# Editing a nanobody against a Salmonella lysozyme inhibitor domain

The target is a C-type lysozyme inhibitor domain-containing protein from Salmonella enterica, or possibly one domain of it. The site consists mostly of beta strands, with a short stretch of loop and a helical residue.

Target sequence: MKKILLALLLISSYSYADRYDNCNAQVYRDGKPVDKEFQVDVLDYKNRFELRQGSTFIGASPVLESTNRYNGNMKRITNEAEWRIDDNGTKTYSIEYYATKSTLKVTCK

Starting binder, a nanobody (VHH): QLQLVESGGGLVQAGGSMRLSCAASRNTFLRYMGWHRQAPGKQRELVAKISLAGIDYADSVKGRFTISRDNTKNTVYLQMNSLKVEDTAVYYCAAYHILLLEYYWGQGTQVTVSS

The predicted pose of the binder on its target:
């Protein structure tokens, strides 16, 4: 019974994520793009996100908090970075690292 | 602390083959992993890298070496075929973080190709 309940919780977790394939990823440093753009997939769990490229795990956000009650915008400030989901008709997932003044910005259609 | 653990290397006759592996100690936002080498008296040079944007090889190894990645973990392999004496070097695994903009290096493994 516990194993079945655990399996259902794991399945439920995946069933609540929106998946966006082939989103455009760009790294910026000091406001300027660096390196080539690349494609990533996003698993959007509403209060956190994961980045993947096919089956390859790239990274995951911490749990984010709503920035206001009127939109899907989410934020978390950690010691190393500011993490965001911005939704203004286009979903953007971003990580800004303080030490390098670098931002990964992922835009999904 | 990201650590790279290399395995493989050793002595091989010219024309032979060898496979190197490198595992990252954790899977956090790496832009690429790859291999560099340093021959005696020479500067360290890129051999091959596999990144989120694609695969690149040094001209001197194209068609002979193949880099690949285990899709379920941060492990890369370098399959080296048709080895030449000129391929003799210390081979270093390297990784590059997307946002820290830092290289992480393995300890290096000696590859010696005898004629």
């Amino acid at each position: 019974m516990k194993k079945i309940l655990l399996a259902l919780l794991l399945i439920s977790s995946y069933s609540y994520a929106d998946r966006y394939d082939n989103c455009n990823a760009q790294v910026y440093r000091d406001g300027k793009p660096v390196d080539k753009e690349f494609q990533v997939d996003v698993l959007d769990y509403k209060n956190r996100f994961e980045l993947r490229q096919g089956s390859t795990f790239i990274g995951a956000s911490p749990v984010l908090e709503s920035t206001n009650r009127y939109n899907g915008n989410m934020k978390r400030i950690t010691n190393e970075a500011e993490w965001r989901i911005d939704d203004n008709g286009t979903k953007t997932y971003s990580i800004e690292y303080y030490a390098t003044k670098s931002t990964l910005k992922v835009t999904c259609k | 602390q990201l650590q790279l653990v290399e395995s493989g290397g050793g002595l091989v006759q010219a024309g032979g083959s060898m496979r190197l592996s490198c595992a990252a100690s954790r899977n956090t936002f790496l832009r690429y992993m790859g291999w560099h080498r340093q021959a005696p008296g020479k500067q360290r040079e890129l051999v091959a890298k596999i990144s989120l944007a694609g695969i690149d090889y040094a001209d001197s190894v194209k068609g002979r070496f193949t880099i690949s990645r285990d899709n379920t973990k941060n492990t890369v392999y370098l399959q080296m075929n048709s080895l030449k004496v000129e391929d003799t070097a210390v081979y270093y695994c390297a990784a590059y973080h997307i946002l820290l903009l830092e290289y992480y290096w393995g300890q290096g493994t000696q590859v010696t190709v005898s004629s």

Numbering runs sequentially along each chain, without an antibody scheme. All structures and effects on binding are computed, not measured. Each step edits the template, meaning the best binder so far, within its three binding loops, CDR1 to CDR3.

## Step 1: aspartate in place of His97, glycine in place of Leu100

Problem: Both original CDR3 residues rest against the target's Tyr97. Is the edited binder predicted to attach better?

Solution: No, less well, and the template stays. No reliable pose emerges. Lost packing around the tyrosine is a plausible cause, though the two edits cannot be separated here.

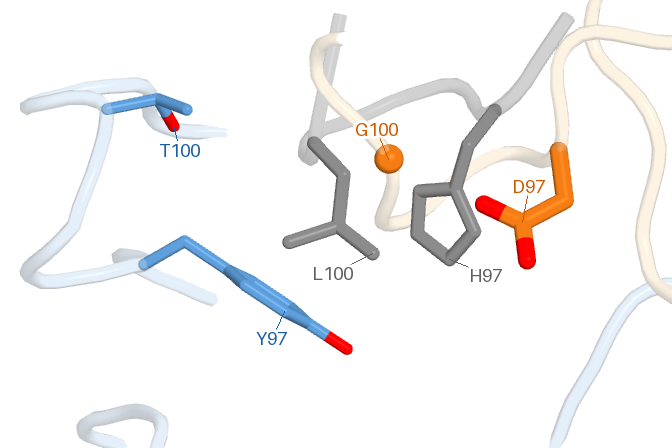
Aspartate 97 and glycine 100 overlaid on the earlier pose near target Tyr97 and Thr100, with old side chains gray, new ones orange and target residues blue. Only one of the repeated predictions is pictured each time, with dashes for its possible hydrogen bonds; some don't hold up in repeat predictions, and the text doesn't count them.

## Step 2: valine in place of Leu99

Problem: Leu99 in CDR3 nestles among target Ile95, Tyr97, Ser102, Thr103 and Leu104, with a backbone hydrogen bond to Thr100. Would valine be expected to raise or lower binding?

Solution: Neither, most likely, so leucine stays. Valine loses target Ile95, and the backbone bond moves to Ser102. Binder Ile98 gains target Phe38, while binder Leu101 trades target Arg29 for Val27. These adjustments may offset the shorter reach.

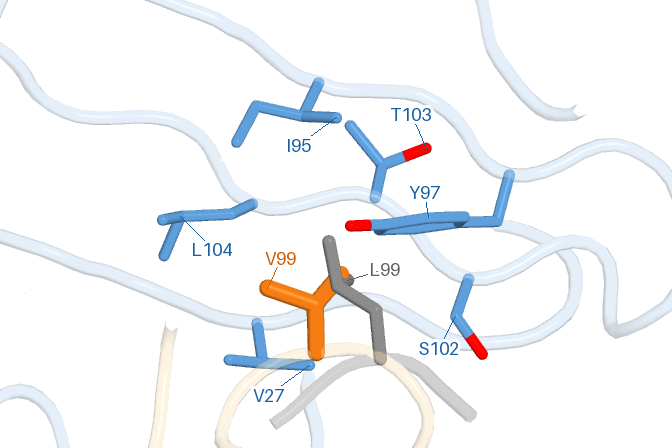
Valine in place of Leu99, among target Val27, Ile95, Tyr97 and Leu104.

## Step 3: tyrosine in place of Arg31

Problem: Arg31 in CDR1 forms a salt bridge with target Asp35. Is tyrosine bad news for predicted binding?

Solution: No, it is good news, and this becomes the template. The tyrosine has no steady partner, but binder Ile98 and Leu99 gain backbone hydrogen bonds to target Arg29 and Ser102, respectively. CDR1 loses packing against target Phe57 and a backbone bond with Ile58. Better seating of CDR3 may outweigh the losses.

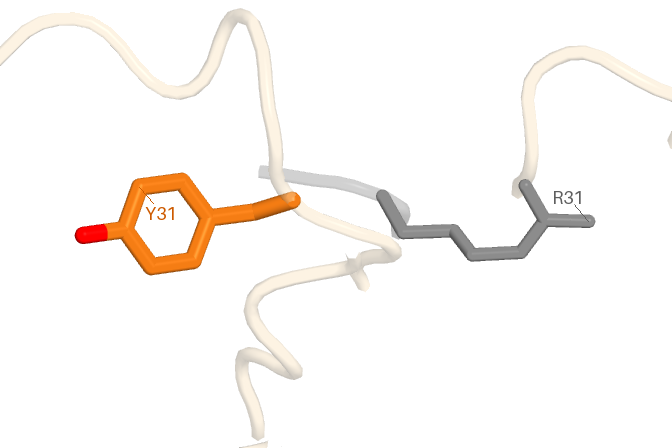
Tyrosine in place of Arg31, with the old binder overlaid on the new pose.

## Step 4: leucine in place of Asn27

Problem: Asn27 in CDR1 now only grazes target Ile58. Is the binder predicted to attach better with leucine?

Solution: No, about as before, and asparagine stays. Leucine merely brushes target Phe57, probably burying too little surface to help. Binder Asn71 gains a hydrogen bond to target Thr56, while binder Phe29 loses its packing with target Ile58.

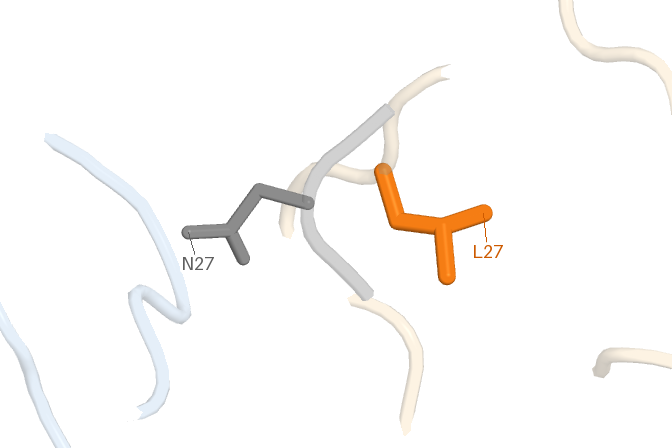
Leucine in place of Asn27, with the old binder overlaid on the new pose.

## Step 5: asparagine in place of His97

Problem: His97 in CDR3 leans on target Tyr97. Should asparagine raise or lower modelled binding?

Solution: Lower it, most likely, so histidine stays. The pose becomes uncertain. This single edit suggests that the histidine ring offers packing that a small polar group cannot, which also fits step 1.

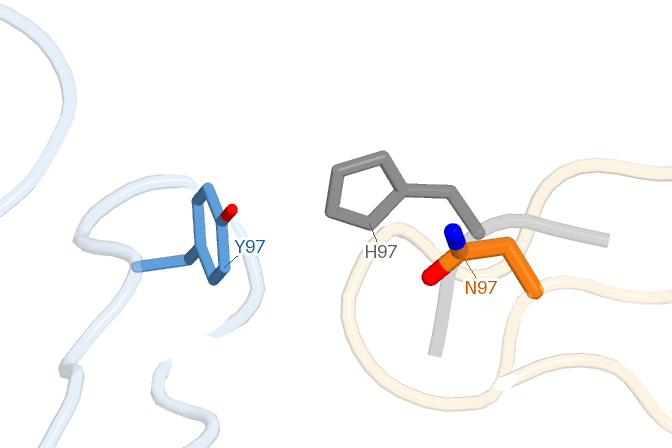
Asparagine in place of His97, beside target Tyr97.

## Step 6: glycine in place of Ala53, aspartate in place of Tyr103

Problem: Ala53 in CDR2 skims target Lys36 and Phe38, while Tyr103 in CDR3 has no steady contact. Do these edits spell trouble for predicted binding?

Solution: They neither harm nor help, and the template stays. Glycine grazes target Asp35 and Lys36, and the new aspartate finds no lasting partner. The pose shifts: binder Phe29 exchanges target Gly59 for Phe38 and Gln53, and binder Leu52 leaves target Ile58. Gains and losses may cancel.

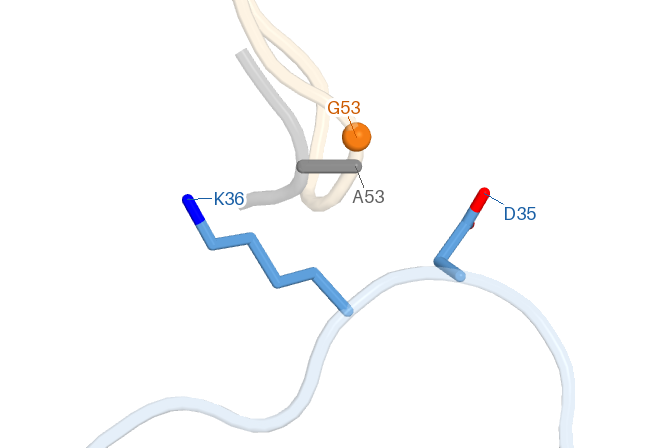
Glycine in place of Ala53 near target Asp35 and Lys36, with the old binder overlaid on the new pose.

## Step 7: threonine in place of Leu99

Problem: Leu99 occupies the patch around target Ile95, Tyr97 and Leu104, with backbone bonds to Thr100 and Ser102. Is attachment predicted to improve with threonine?

Solution: No, it is far weaker, and leucine stays. There is no dependable pose. Threonine resembles the tolerated valine in shape, so its hydroxyl probably suits this hydrophobic patch poorly, although the two are tried on different templates.

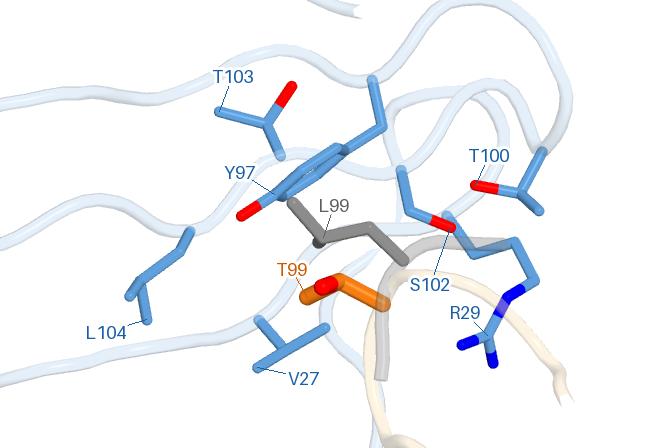
Threonine in place of Leu99, near target Tyr97, Thr100, Ser102 and Leu104.

## Step 8: phenylalanine in place of Leu100, glutamate in place of Leu101

Problem: In CDR3, Leu100 meets target Tyr97, and Leu101 meets target Arg29 and Thr100. Would these edits raise or lower predicted binding?

Solution: Lower it sharply, so neither is kept. The binder cannot be placed with confidence. Glutamate might seem a natural partner for arginine, but burying a charge is costly. The bulky ring could also be responsible.

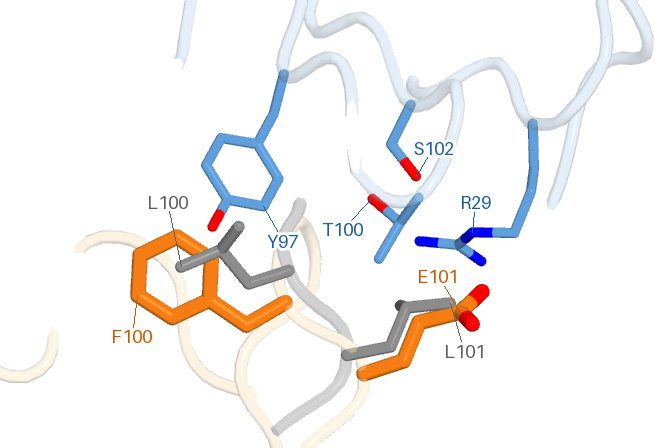
Phenylalanine 100 and glutamate 101 of the binder, near target Arg29, Tyr97, Thr100 and Ser102.

## Step 9: arginine in place of Tyr96

Problem: Tyr96 in CDR3 makes no steady contact with the target. Is the binder predicted to attach better with arginine?

Solution: Yes, far better, and this becomes the template. Arginine has no steady contact either. In CDR1, Phe29 trades target Gly59 for Thr56, and Leu30 gains target Ile58. An indirect effect on loop shape is possible, but the contacts do not explain so large a gain.

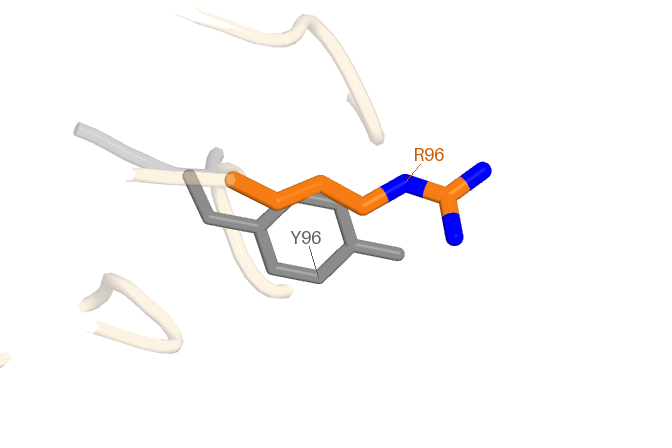
Arginine in place of the binder's Tyr96.

## Step 10: glutamine in place of Tyr32, aspartate in place of Leu101

Problem: Tyr32 in CDR1 touches and hydrogen-bonds to target Asp35, while Leu101 lies against target Arg29 and Thr100. Is this pair bad news for predicted binding?

Solution: Yes, very bad, and the template stays. No trustworthy pose results. An acid at binder position 101 again accompanies a steep fall, though losing the tyrosine's contacts may matter as much.

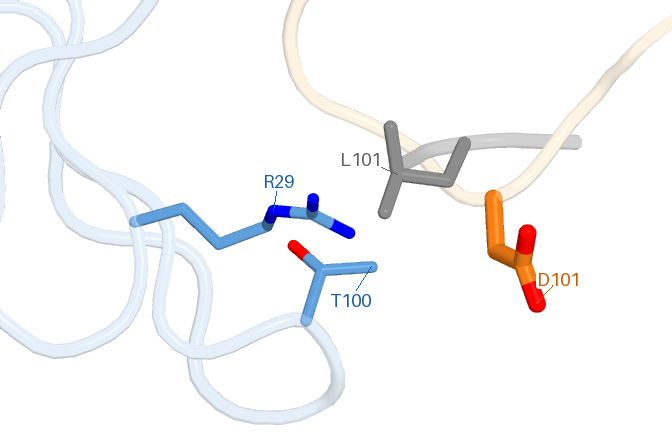
Aspartate in place of Leu101, beside target Arg29 and Thr100.

## Step 11: isoleucine in place of Leu52, asparagine in place of Ile98

Problem: Leu52 in CDR2 presses on target Phe38, and the backbone of Ile98 in CDR3 bonds to target Arg29. Is binding expected to rise or fall?

Solution: It is expected to fall steeply, so both edits are dropped. The pose is unresolved. Isoleucine's branching may fit the ring poorly, or asparagine may unsettle CDR3.

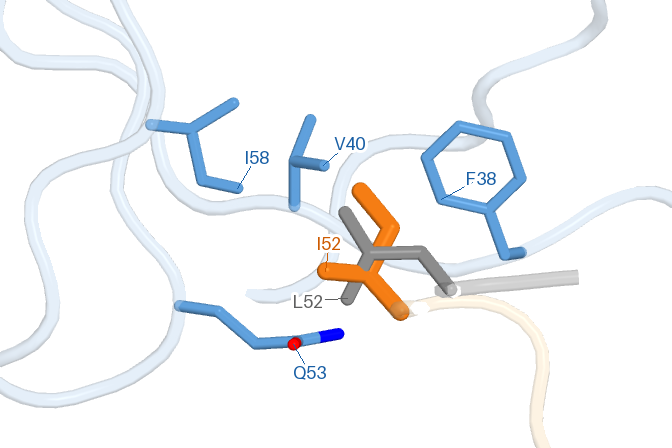
Isoleucine in place of Leu52, near target Phe38, Val40, Gln53 and Ile58.

## Step 12: glycine in place of Phe29, arginine in place of Leu100

Problem: Phe29 in CDR1 covers target Thr56 and Ile58, and Leu100 touches target Tyr97. Does predicted attachment improve with these edits?

Solution: Yes, and both enter the template. Arginine keeps the packing against target Tyr97 and adds a hydrogen bond to it. Glycine hardly reaches target Ile58, but binder Asn27 regains packing with target Phe57 and bonds to its backbone. Either the arginine's bond or a more flexible CDR1 could explain the gain.

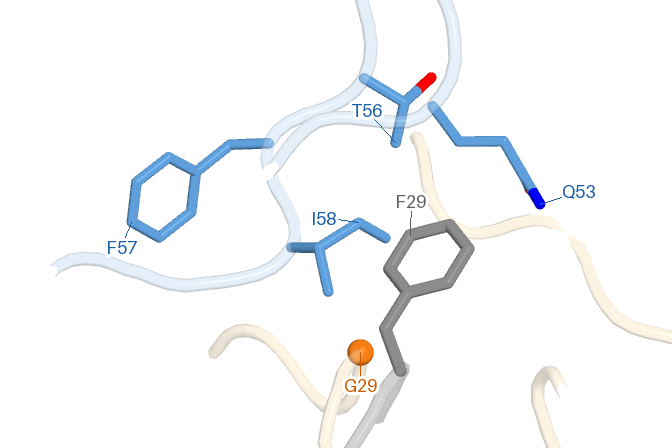
Glycine in place of Phe29, near target Gln53, Thr56, Phe57 and Ile58.

## Step 13: phenylalanine in place of Leu52, valine in place of Leu101

Problem: Leu52 now contacts target Phe38 and Ile58, and Leu101 contacts target Arg29 and Thr100. Would these edits raise or lower modelled binding?

Solution: Lower it greatly, so both leucines stay. Phenylalanine retains only target Phe38, and valine scarcely reaches Thr100. Binder Arg96 approaches the like-charged target Arg29, binder Leu30 leaves target Ile58, and binder Arg100 loses its hydrogen bond. Hydrophobicity alone seems insufficient without a matching shape.

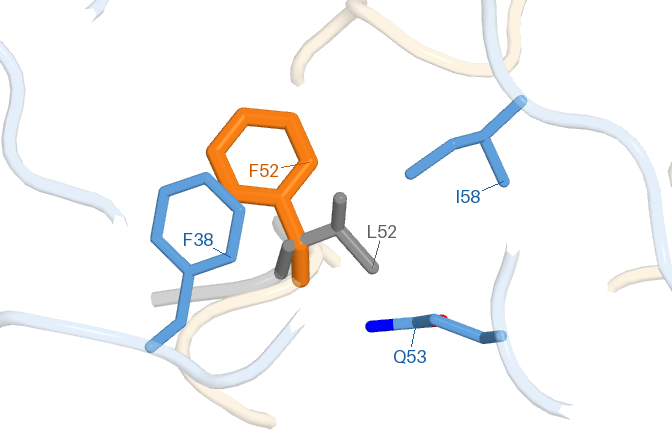
Phenylalanine in place of Leu52, near target Phe38, Gln53 and Ile58.

## Step 14: tryptophan in place of Ile98

Problem: Ile98 holds target Arg29 through a backbone hydrogen bond. Is tryptophan bad news for predicted binding?

Solution: Yes, and isoleucine stays. Tryptophan keeps that bond, lies against target Val27 and Phe38, and hydrogen-bonds to Asp35. These added contacts do not explain the decline.

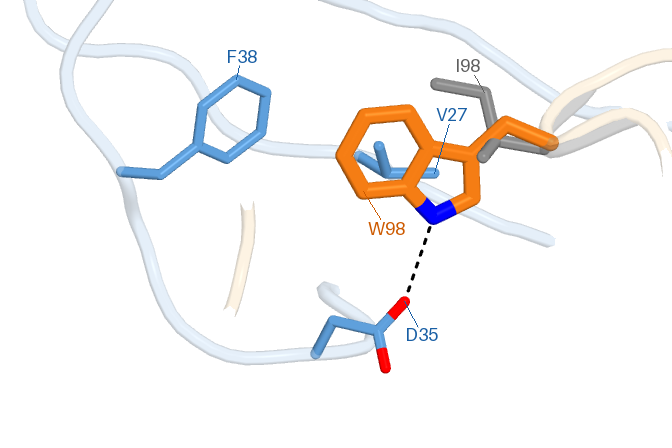
Tryptophan in place of Ile98, near target Val27, Asp35 and Phe38.

## Step 15: phenylalanine in place of Leu99

Problem: Leu99 still sits among target Ile95, Tyr97, Ser102, Thr103 and Leu104. Is the binder predicted to attach better with phenylalanine?

Solution: No, far less well, and leucine stays. The ring keeps the same partners, but binder Asn27 loses its hydrogen bond, Ala53 leaves target Asp35, and Leu101 leaves target Thr100. Binder Arg96 also nears target Arg29. The extra bulk probably displaces the rest of the interface.

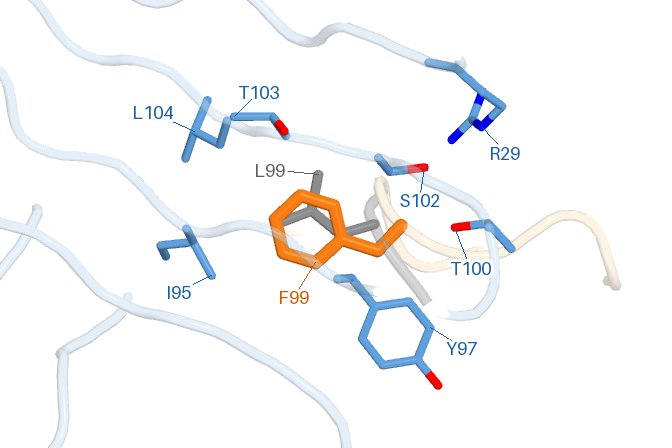
Phenylalanine in place of Leu99, near target Arg29, Ile95, Tyr97 and Leu104.

## Step 16: phenylalanine in place of Gly29, glycine in place of Ala53

Problem: Gly29 brushes target Ile58, and Ala53 rests on target Asp35. Should these edits raise or lower predicted binding?

Solution: Lower it, most likely, and the template stays. Phenylalanine reaches target Phe38, Gln53 and Ile58, while glycine only skims Asp35 and Lys36. Binder Asn27 lets go of target Phe57, and binder Leu52 of target Ile58. The ring may crowd its neighbors, consistent with step 12, but the loss of alanine may contribute.

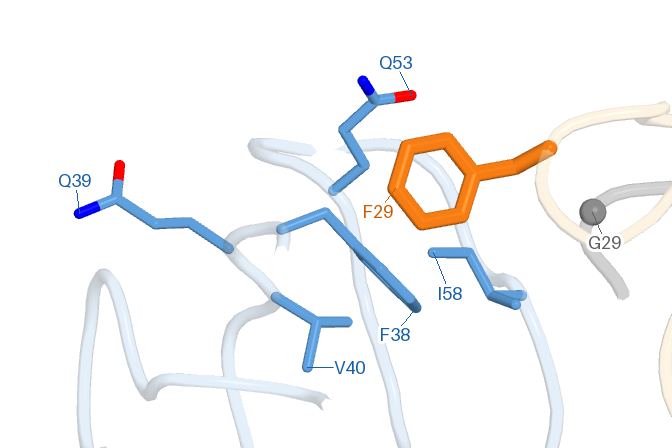
Phenylalanine in place of Gly29, near target Phe38, Gln53 and Ile58.

## Step 17: histidine in place of Asn27, valine in place of Leu30

Problem: In CDR1, Asn27 touches target Phe57 and bonds to its backbone, while Leu30 meets target Ile58. Do these edits harm predicted binding?

Solution: Yes, severely, and neither is kept. Both new residues keep their packing partners, but the hydrogen bond disappears. That loss is a plausible cause, as is valine's shorter reach.

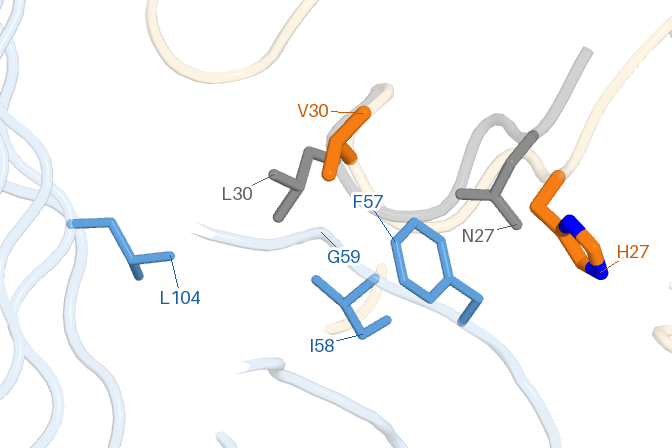
Histidine 27 and valine 30 of the binder, near target Phe57, Ile58, Gly59 and Leu104.

## The resulting design

The best design comes from step 12 and is predicted to bind far better than the start. It carries glycine in place of Phe29, tyrosine in place of Arg31, and arginines in place of Tyr96 and Leu100. Its interface is modelled with confidence.

Final sequence: QLQLVESGGGLVQAGGSMRLSCAASRNTGLYYMGWHRQAPGKQRELVAKISLAGIDYADSVKGRFTISRDNTKNTVYLQMNSLKVEDTAVYYCAARHILRLEYYWGQGTQVTVSS

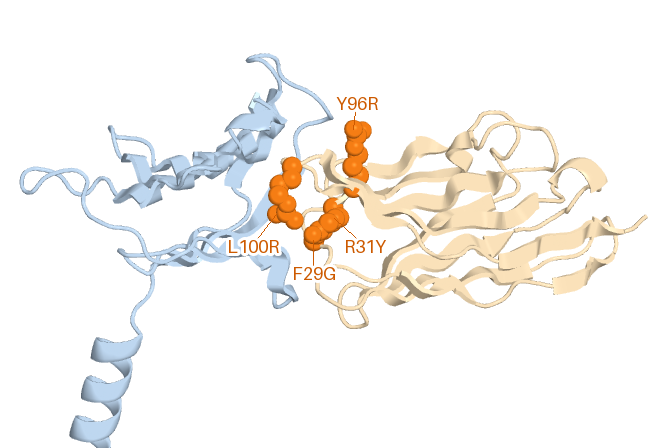
The final complex, with the target pale blue, the binder pale orange and side chains that differ from the start as orange spheres.

## What this target wants from a binder

The predictions favor a CDR3 anchored by a medium-sized aliphatic side chain at position 99, against target Ile95, Tyr97 and Leu104. Leucine fits and valine is tolerated, whereas polar threonine and bulky phenylalanine fare badly. They also favor histidine at binder position 97, isoleucine at 98 with its backbone bond to target Arg29, and arginine at 96, which seems to act indirectly. Paired edits suggest arginine at 100 to engage target Tyr97, and leucine rather than an acid or valine at 101.

In the other binder loops, tyrosine is preferred to arginine at 31 despite the lost salt bridge. Mostly on the evidence of paired edits, the favored arrangement has a small residue at 29, Asn27 bonding to the backbone of target Phe57, Tyr32 bonding to target Asp35, and leucines at 30 and 52 covering the target's Ile58 and Phe38 patch.

The predictions argue against adding acids merely because a target arginine is close, bringing binder Arg96 near target Arg29, or inserting large rings just to gain contacts.